# An antibody interface with an ECF sigma factor

The target is an RNA polymerase sigma-70 factor of the ECF subfamily from Bacteroidia, possibly just one domain of it.

Target sequence: MTTMQFNDRLLGLQDKLLYFALSLTANDEDARDLLQETILKALTYRKQFTANTNFKAWVFTIMKNTFINNYRRNQKTRNTFDGNEDAAGGL

Starting antibody Fv: VH: QVQLVQSGAEVKKPGASVKVSCKASGYTFTTHDIHWVRQAPGQGLEWVGWISAYDGDTFYAQKFRGRVTMTRDTSISTAYMELSRLRSDDTAVYYCARGLGLGYSHSFAYWGRGTLVTVSS VL: QAVLTQPPSVSGAPGQRVTISCTGSSSNPGLRTSVHWYQQLPGTAPKLLIYGNNKRPSGVPDRFSGSKSGTSASLAITGLQAEDEADYYCQSLDIRLRVHVFGGGTQLTVL

A model of the two together, with the target as the first chain:
């Protein structure tokens, strides 16, 4: 699969990925950040994608894992502060 | 330059079906969903649904489920909306639209000129 | 189908400032996603005027501006001109219903 073919397939999922990001984050700015991070990771890990496997599932897994890692990181930050991060943080 | 060119006006009787086309140019057709939005005379805008130009997946507003079918033909960069069992209150201009893309896919930056569908006895 | 709430009409004299409000529906009362605005001149397709609450596409003059508080959005038009006479629609995604929702529209009259 050429670089152009890969990029076109990835962009063909951008609208579905935005809906999924919104469902995960419930926040428009966070969803855009998650989408951007997912696209960057997909481009970065392009060579790990096995041709003739489910490309959509591979990209959606990247987004889901990215979200879980971001959520886990944010929960750590909240749990190590005595509540003041809740006043500064948001969805 | 992105363009969405729609098929011409249609006159139909109640109970018939109509199929409106939307031919895209100026971008890679498969990279953006096509949305359909209608506007009855003197009324506001009403979202009908979207189709993925990439894989043909669809999502319809509840009001239209069971009566609307959206398809596309990637070989000619064209999306279609078919509405069946037409009623007089389906008389409207039907627009196709495309979003800006990426994180702004839900802001409709590009519109066809619209296709007037008139349903009368 | 859900509809965002806009005033049915607003008016202003040339050079004045007008605002058009947009508030959520019963299923999306806080407008949880970005709000986009469209201008529709008589007999034409809608034109994207503001996206992402407050961003202008290329070619839209800076006298058009958008803003959003957590429960409502507003379109402001300063330096009102005769060619601004049009219908204006807000739009957002209702995440819960997974549908795109337009406002009822606001008819702007330039006096």
């Amino acid at each position: 699969m050429t670089t152009m073919q890969f990029n076109d397939r990835l962009l063909g999922l951008q609208d579905k990925l935005l809906y999924f990001a919104l469902s995960l984050t419930a926040n428009d700015e966070d969803a855009r950040d998650l989408l951007q991070e997912t696209i960057l990771k997909a481009l970065t890990y392009r060579k790990q994608f096995t041709a003739n496997t489910n490309f959509k599932a591979w990209v959606f897994t990247i987004m889901k894992n990215t979200f879980i890692n971001n959520y886990r990181r944010n929960q750590k930050t909240r749990n190590t502060f005595d509540g003041n991060e809740d006043a500064a943080g948001g969805l | 330059q992105v363009q969405l060119v729609q098929s011409g006006a249609e006159v139909k009787k109640p109970g018939a079906s109509v199929k409106v086309s939307c031919k895209a140019s100026g971008y890679t057709f498969t990279t953006h969903d096509i949305h359909w939005v209608r506007q009855a005379p003197g009324q506001g805008l009403e979202w009908v649904g979207w189709i993925s130009a990439y894989d043909g997946d669809t999502f319809y507003a509840q009001k239209f489920r069971g009566r609307v079918t959206m398809t596309r033909d990637t070989s000619i960069s064209t999306a279609y909306m078919e509405l069946s069992r037409l009623r007089s209150d389906d008389t409207a201009v039907y627009y196709c639209a495309r979003g800006l893309g990426l994180g702004y896919s839900h802001s409709f930056a590009y519109w066809g000129r619209g296709t007037l569908v008139t349903v009368s006895s | 189908q859900a509809v965002l709430t806009q005033p049915p009409s607003v008016s202003g004299a040339p050079g004045q400032r007008v605002t058009i409000s947009c508030t959520g529906s019963s299923s999306n009362p806080g407008l949880r996603t970005s709000v986009h605005w469209y201008q529709q001149l008589p007999g034409t397709a809608p034109k994207l005027l503001i996206y992402g609450n407050n961003k202008r596409p290329s070619g839209v003059p800076d006298r058009f501006s958008g803003s959003k508080s957590g429960t409502s959005a507003s379109l402001a038009i300063t330096g009102l001109q005769a060619e601004d006479e049009a219908d204006y629609y807000c739009q957002s995604l209702d995440i819960r219903l997974r549908v795109h929702v337009f406002g009822g529209g606001t008819q702007l009259t330039v006096l």

The site is mostly helical. Target Asp8, Arg9, Gln14, Asp15 and Lys16 offer polar groups to the heavy chain. Target Leu18, Tyr19 and Leu22 form a hydrophobic patch between CDR-H3 and CDR-L3, and target Asp28 faces CDR-L1.

Antibody residues are marked heavy or light, and numbering runs sequentially along each chain. All structures and effects on binding come from computation, not measurement. Each step is compared with the reference, the best design so far.

## The heavy loops around target Asp15

Step 1, heavy Y54E/S105I/H106M, is predicted to bind far worse. In the reference, heavy Tyr54 lies against target Arg9 and Gly12, heavy Ser105 hydrogen-bonds to target Asp15, and heavy His106 covers target Leu18 and Tyr19. Isoleucine cannot replace the serine's hydroxyl, but the variant has no reliable pose, so the cause remains open.

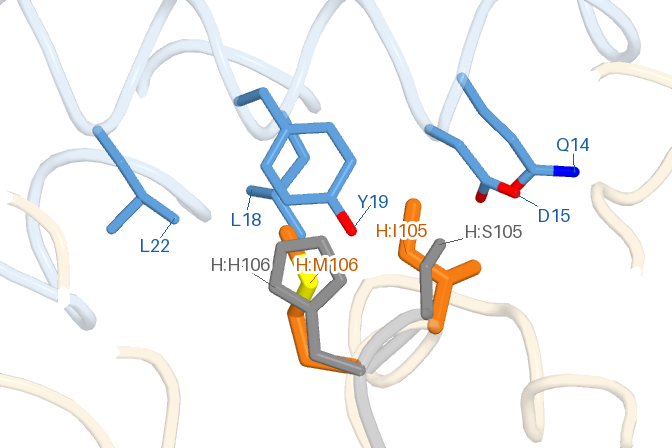
Heavy S105I/H106M near target Asp15, Leu18 and Tyr19, with old side chains gray, new ones orange and target residues blue. Each close-up shows one of several predicted models, with close polar atoms joined by dashes; the text goes by what most predictions agree on, which may be fewer bonds.

Step 2, heavy D33N, is predicted to strengthen binding. Heavy Asp33 in CDR-H1 holds a negative charge close to target Asp15. Asparagine keeps the packing and backbone hydrogen bond there without the charge, so relief of repulsion probably outweighs a lost hydrogen bond from heavy Ser52 to target Lys16. This design becomes the reference.

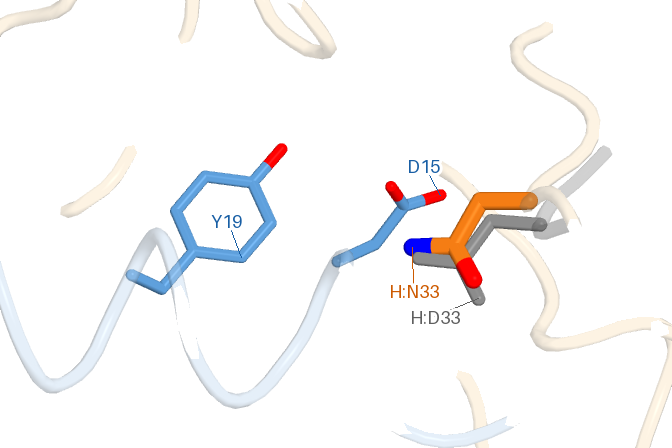
Heavy D33N beside target Asp15 and Tyr19.

## Loops bordering the hydrophobic patch

Step 3, heavy G103Y with light I95W/R96T, is far less likely to bind, by the model. Heavy Gly103 only grazes target Leu18, Arg32 and Leu35, light Ile95 brushes the region around target Leu22, and light Arg96 has no consistent partner. The new rings may lack room, though no dependable pose emerges to show it.

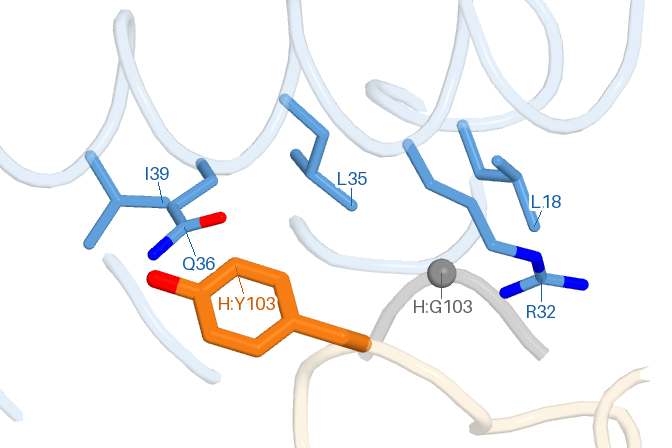
Heavy G103Y among target Leu18, Arg32 and Leu35.

Step 4, heavy H32T/D57G with light T33P, is expected to be a much weaker binder. Glycine removes the salt bridge from heavy Asp57 to target Lys16, while the other replaced residues make only faint contact. Glycine and proline could also reshape their loops, but the complex is too uncertain to tell.

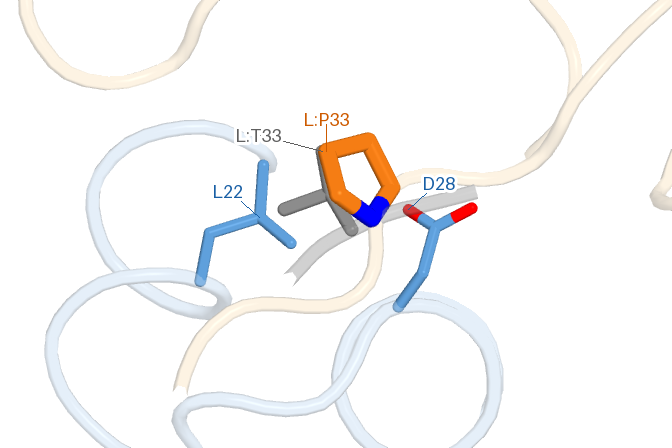
Light T33P near target Leu22 and Asp28.

## CDR-H2, CDR-H3 and their CDR-L1 counterparts

Step 5, heavy Y54E with light S34Q, is predicted to bind about equally well. Heavy Glu54 retains the packing on target Arg9 and Gly12 and adds a salt bridge to that arginine. Light Gln34 still hydrogen-bonds to target Asp28 but loses its backbone bond, and other hydrogen bonds drop out elsewhere. Gains and losses seem to cancel, and the reference stays.

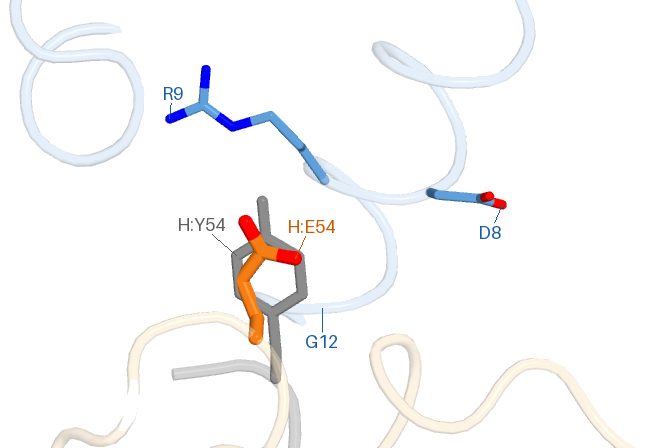
Heavy Y54E with target Asp8, Arg9 and Gly12.

Step 6, heavy H106W with light R32S/S34H, leaves predicted binding essentially unchanged. Heavy Trp106 spreads from target Leu18 onto Tyr19 and Leu22, giving up the hydrogen bond that histidine makes to target Asp28 in this reference. Light His34 trades a bond to target Asp28 for one to Glu29. These mutations are not kept.

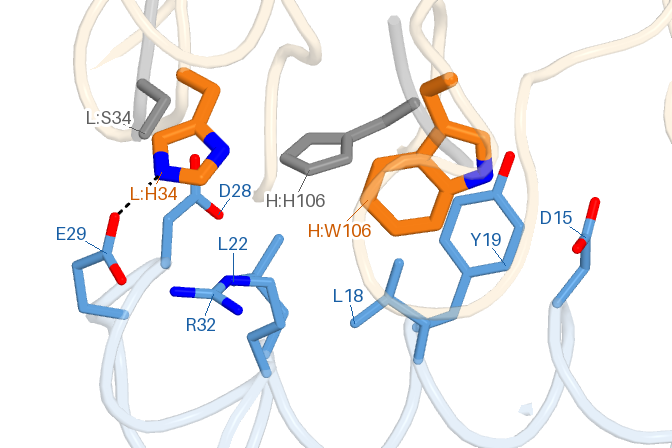
Heavy H106W and light S34H near target Leu18, Tyr19, Leu22, Asp28 and Glu29.

Step 7, heavy G103A/S105G with light R32G, is predicted to weaken binding. The antibody docks differently, with heavy Ala103 on target Tyr71, heavy Gly105 at target Asp33 and light Gly32 at target Gln36. Losing the bond from heavy Ser105 to target Asp15 may help dislodge it.

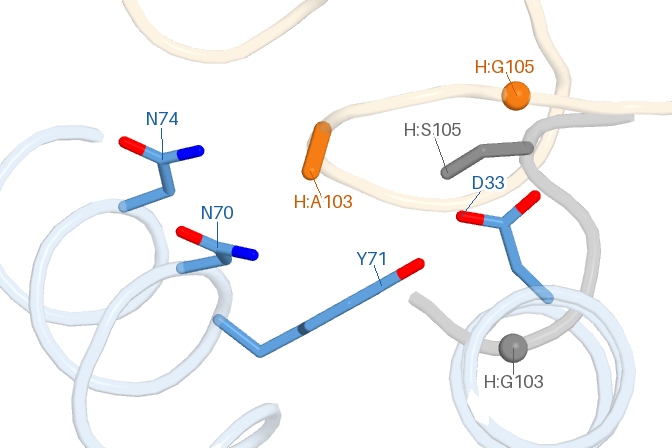
Heavy G103A/S105G near target Asp33 and Tyr71, with the old binder laid onto the new pose.

## From target Asp8 to Leu22

Step 8, heavy T31H with light L31G, is predicted to bind far better. Like the threonine, heavy His31 rests on target Leu11 and makes a backbone hydrogen bond to target Gln14, but its longer side chain also hydrogen-bonds to target Asp8. Light position 31 has no lasting contact before or after, yet neighboring light Arg32 gains packing on target Asn27 and a backbone-to-backbone bond with target Asp28. Glycine may let that loop settle. The contributions cannot be separated, and both mutations enter the reference.

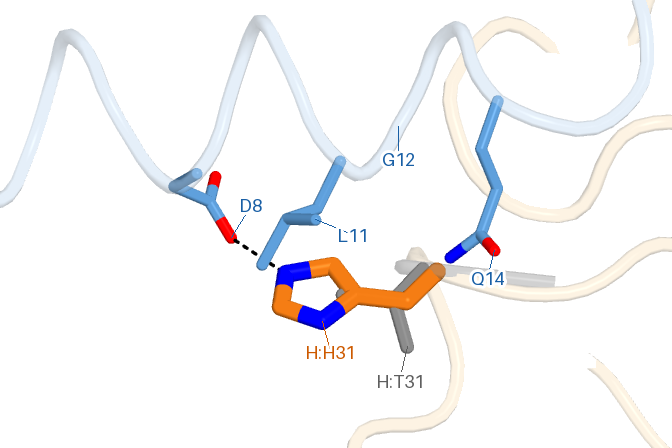
Heavy T31H with target Asp8, Leu11 and Gln14.

Step 9, heavy Y54R/G103A/H106Y, is expected to give a weaker binder. Heavy Arg54 gains a salt bridge to target Asp8 but approaches the like charge of target Arg9. Heavy Ala103 presses on target Arg32, and heavy Tyr106 extends to target Leu22. Repulsion or the loss of glycine's flexibility may outweigh the added contacts.

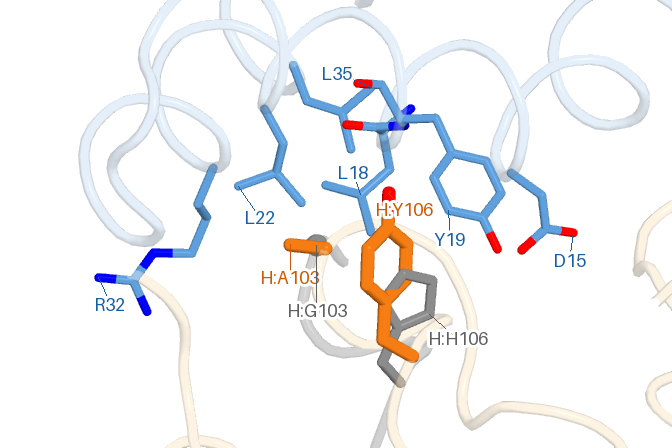
Heavy G103A/H106Y near target Leu18, Tyr19, Leu22 and Arg32.

Step 10, heavy H31Y/H106R with light R32F, is predicted to weaken binding greatly. No trustworthy pose is available, but arginine would bring a charge to where heavy His106 covers target Leu18 and Tyr19. Replacing light Arg32 might also disturb its contacts with target Ala26, Asn27 and Asp28.

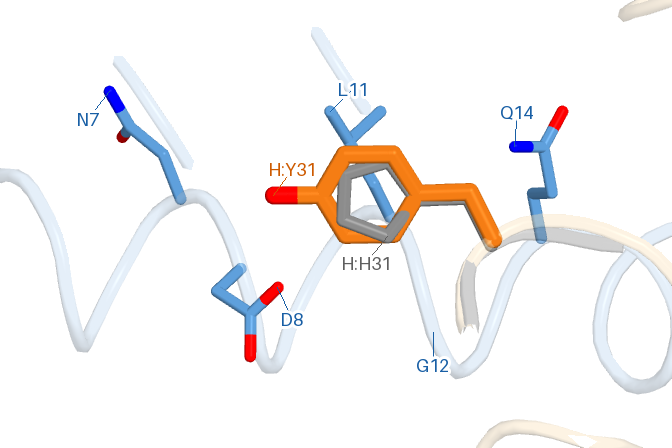
Heavy H31Y near target Asp8, Leu11 and Gln14, with the variant laid onto the earlier design's pose.

Step 11, heavy T30R/D57E/H106L, is more likely to bind, by the model. Where threonine hardly reaches target Asp8, heavy Arg30 forms a salt bridge. Heavy Glu57 preserves the bridge to target Lys16. Heavy Leu106 adds target Leu22 to the histidine's contacts with Leu18 and Tyr19, matching a nonpolar side chain to a nonpolar surface. Charge pairing and packing may both contribute, and all three mutations carry forward.

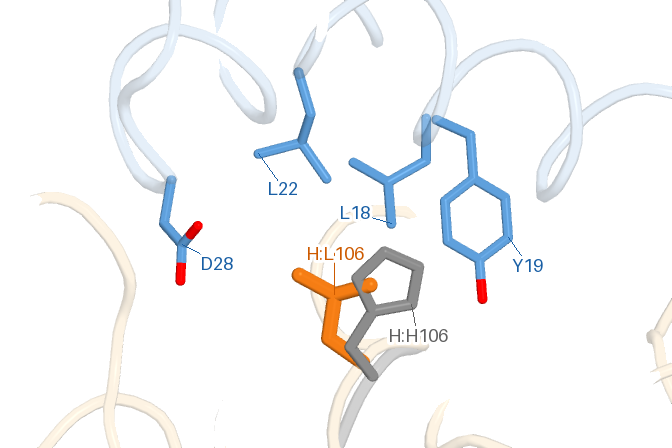
Heavy H106L against target Leu18, Tyr19 and Leu22.

## Around target Gln14 and Arg32

Step 12, heavy L102V, is predicted to bind much like the reference. Valine still touches target Gln14 but lacks the leucine's backbone hydrogen bond to it. Heavy His32 picks up a bond to the same glutamine, perhaps compensating. Leucine is retained.

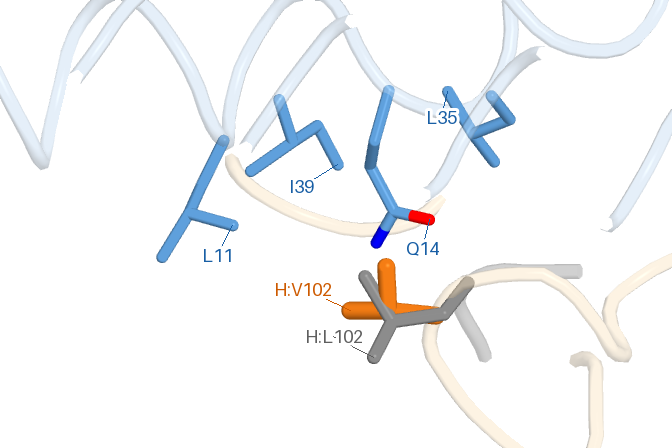
Heavy L102V among target Leu11, Gln14, Leu35 and Ile39.

Step 13, heavy H31D/G103P/Y104F, is predicted to bind worse. Heavy Asp31 loses the hydrogen bond to target Asp8 and puts an acid near an acid. Heavy Phe104 stays against target Arg32 but loses the tyrosine's hydrogen bond. Heavy Pro103 also meets that arginine, while adjacent heavy Leu102 loses its backbone bond to target Gln14. Any of these could contribute.

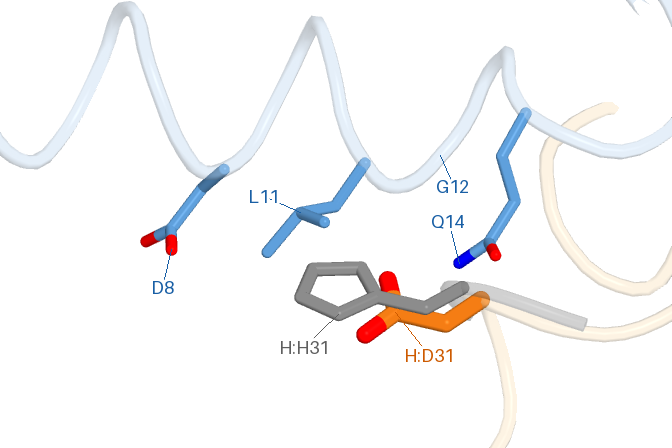
Heavy H31D near target Asp8, Leu11 and Gln14.

Step 14, heavy H31Y alone, makes little difference to predicted binding and is not adopted. Tyrosine reproduces the histidine's contacts with target Asp8, Leu11 and Gln14. This suggests that the loss in step 10 involves heavy H106R, light R32F or both.

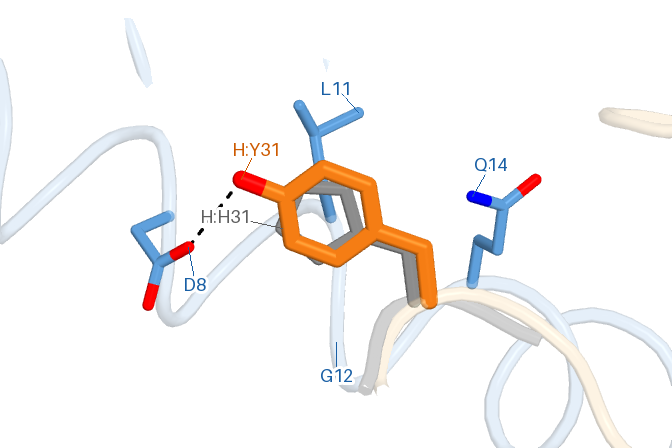
Heavy H31Y beside target Asp8, Leu11 and Gln14.

## Heavy side chains along the helical face

Step 15, heavy Y54S/Y104W, is expected to be a comparable binder. Heavy Ser54 gives up packing on target Leu13 but hydrogen-bonds to the backbone of target Gly12. Heavy Trp104 lies on target Arg32 without the tyrosine's hydrogen bond, so that bond appears dispensable here. The reference stands.

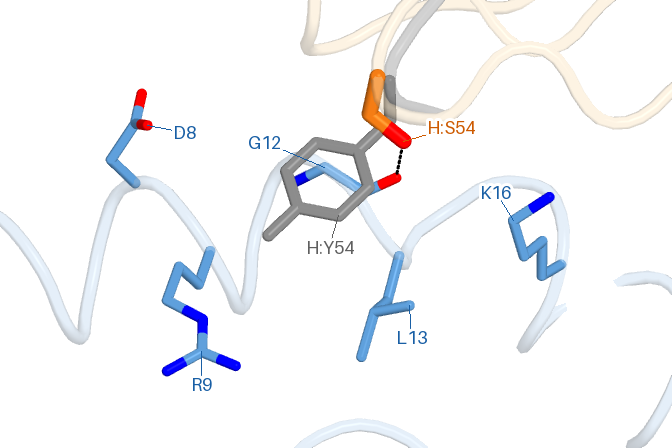
Heavy Y54S near target Arg9, Gly12 and Leu13.

Step 16, heavy R30F/L106W, is less likely to bind, by the model. Heavy Phe30 touches target Asp8 but cannot form a salt bridge. Heavy Trp106 covers the same patch as leucine and adds a hydrogen bond to target Tyr19. The lost bridge is a plausible cause, since tryptophan is tolerated in step 6, although there it replaces histidine.

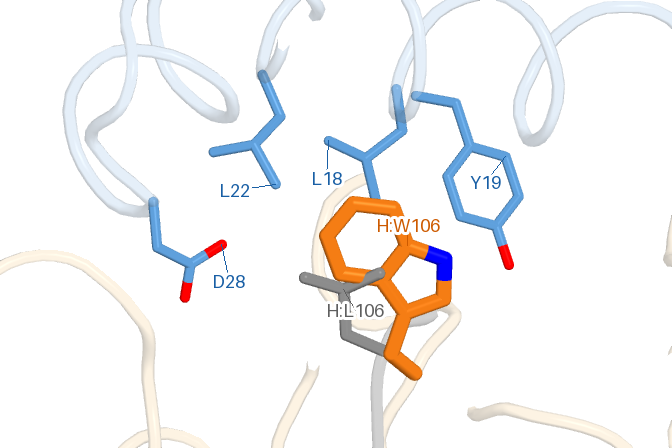
Heavy L106W against target Leu18, Tyr19 and Leu22.

## The whole interface

The best design comes from step 11 and carries heavy T30R/T31H/D33N/D57E/H106L with light L31G. It is predicted to bind far better than the start, with a confidently modelled interface.

Final sequence: VH: QVQLVQSGAEVKKPGASVKVSCKASGYTFRHHNIHWVRQAPGQGLEWVGWISAYDGETFYAQKFRGRVTMTRDTSISTAYMELSRLRSDDTAVYYCARGLGLGYSLSFAYWGRGTLVTVSS VL: QAVLTQPPSVSGAPGQRVTISCTGSSSNPGGRTSVHWYQQLPGTAPKLLIYGNNKRPSGVPDRFSGSKSGTSASLAITGLQAEDEADYYCQSLDIRLRVHVFGGGTQLTVL

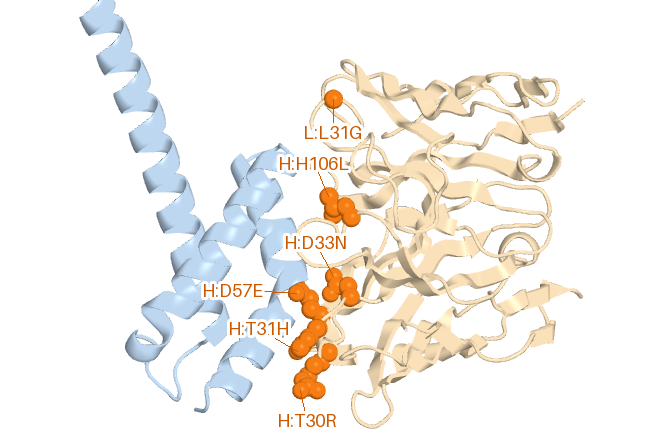
The final complex, with the target pale blue, the binder pale orange and side chains that differ from the start as orange spheres.

The predictions favor complementary polar groups around a hydrophobic center. Target Asp8 suits a positive residue at heavy 30 and a hydrogen-bonding ring, histidine or tyrosine, at heavy 31. Target Asp15 suits neutral partners, heavy Asn33 and Ser105, while target Lys16 pairs with acids at heavy 55 and 57. Nonpolar heavy Leu106 covers the central patch, with heavy Trp50 and light Leu93 and His100 around target Tyr19. An aromatic at heavy 104 lies on target Arg32, and light residues 32 to 34 hold target Asp28, perhaps helped by light Gly31. Among the gains, only heavy D33N is tested alone.

Heavy 54 and 102 tolerate some variation. The predictions disfavor an acid beside target Asp15 and, on the less direct evidence of combined mutations, an acid at heavy 31, arginine at heavy 106, loss of the salt bridges, and replacement of heavy Gly103 or Ser105.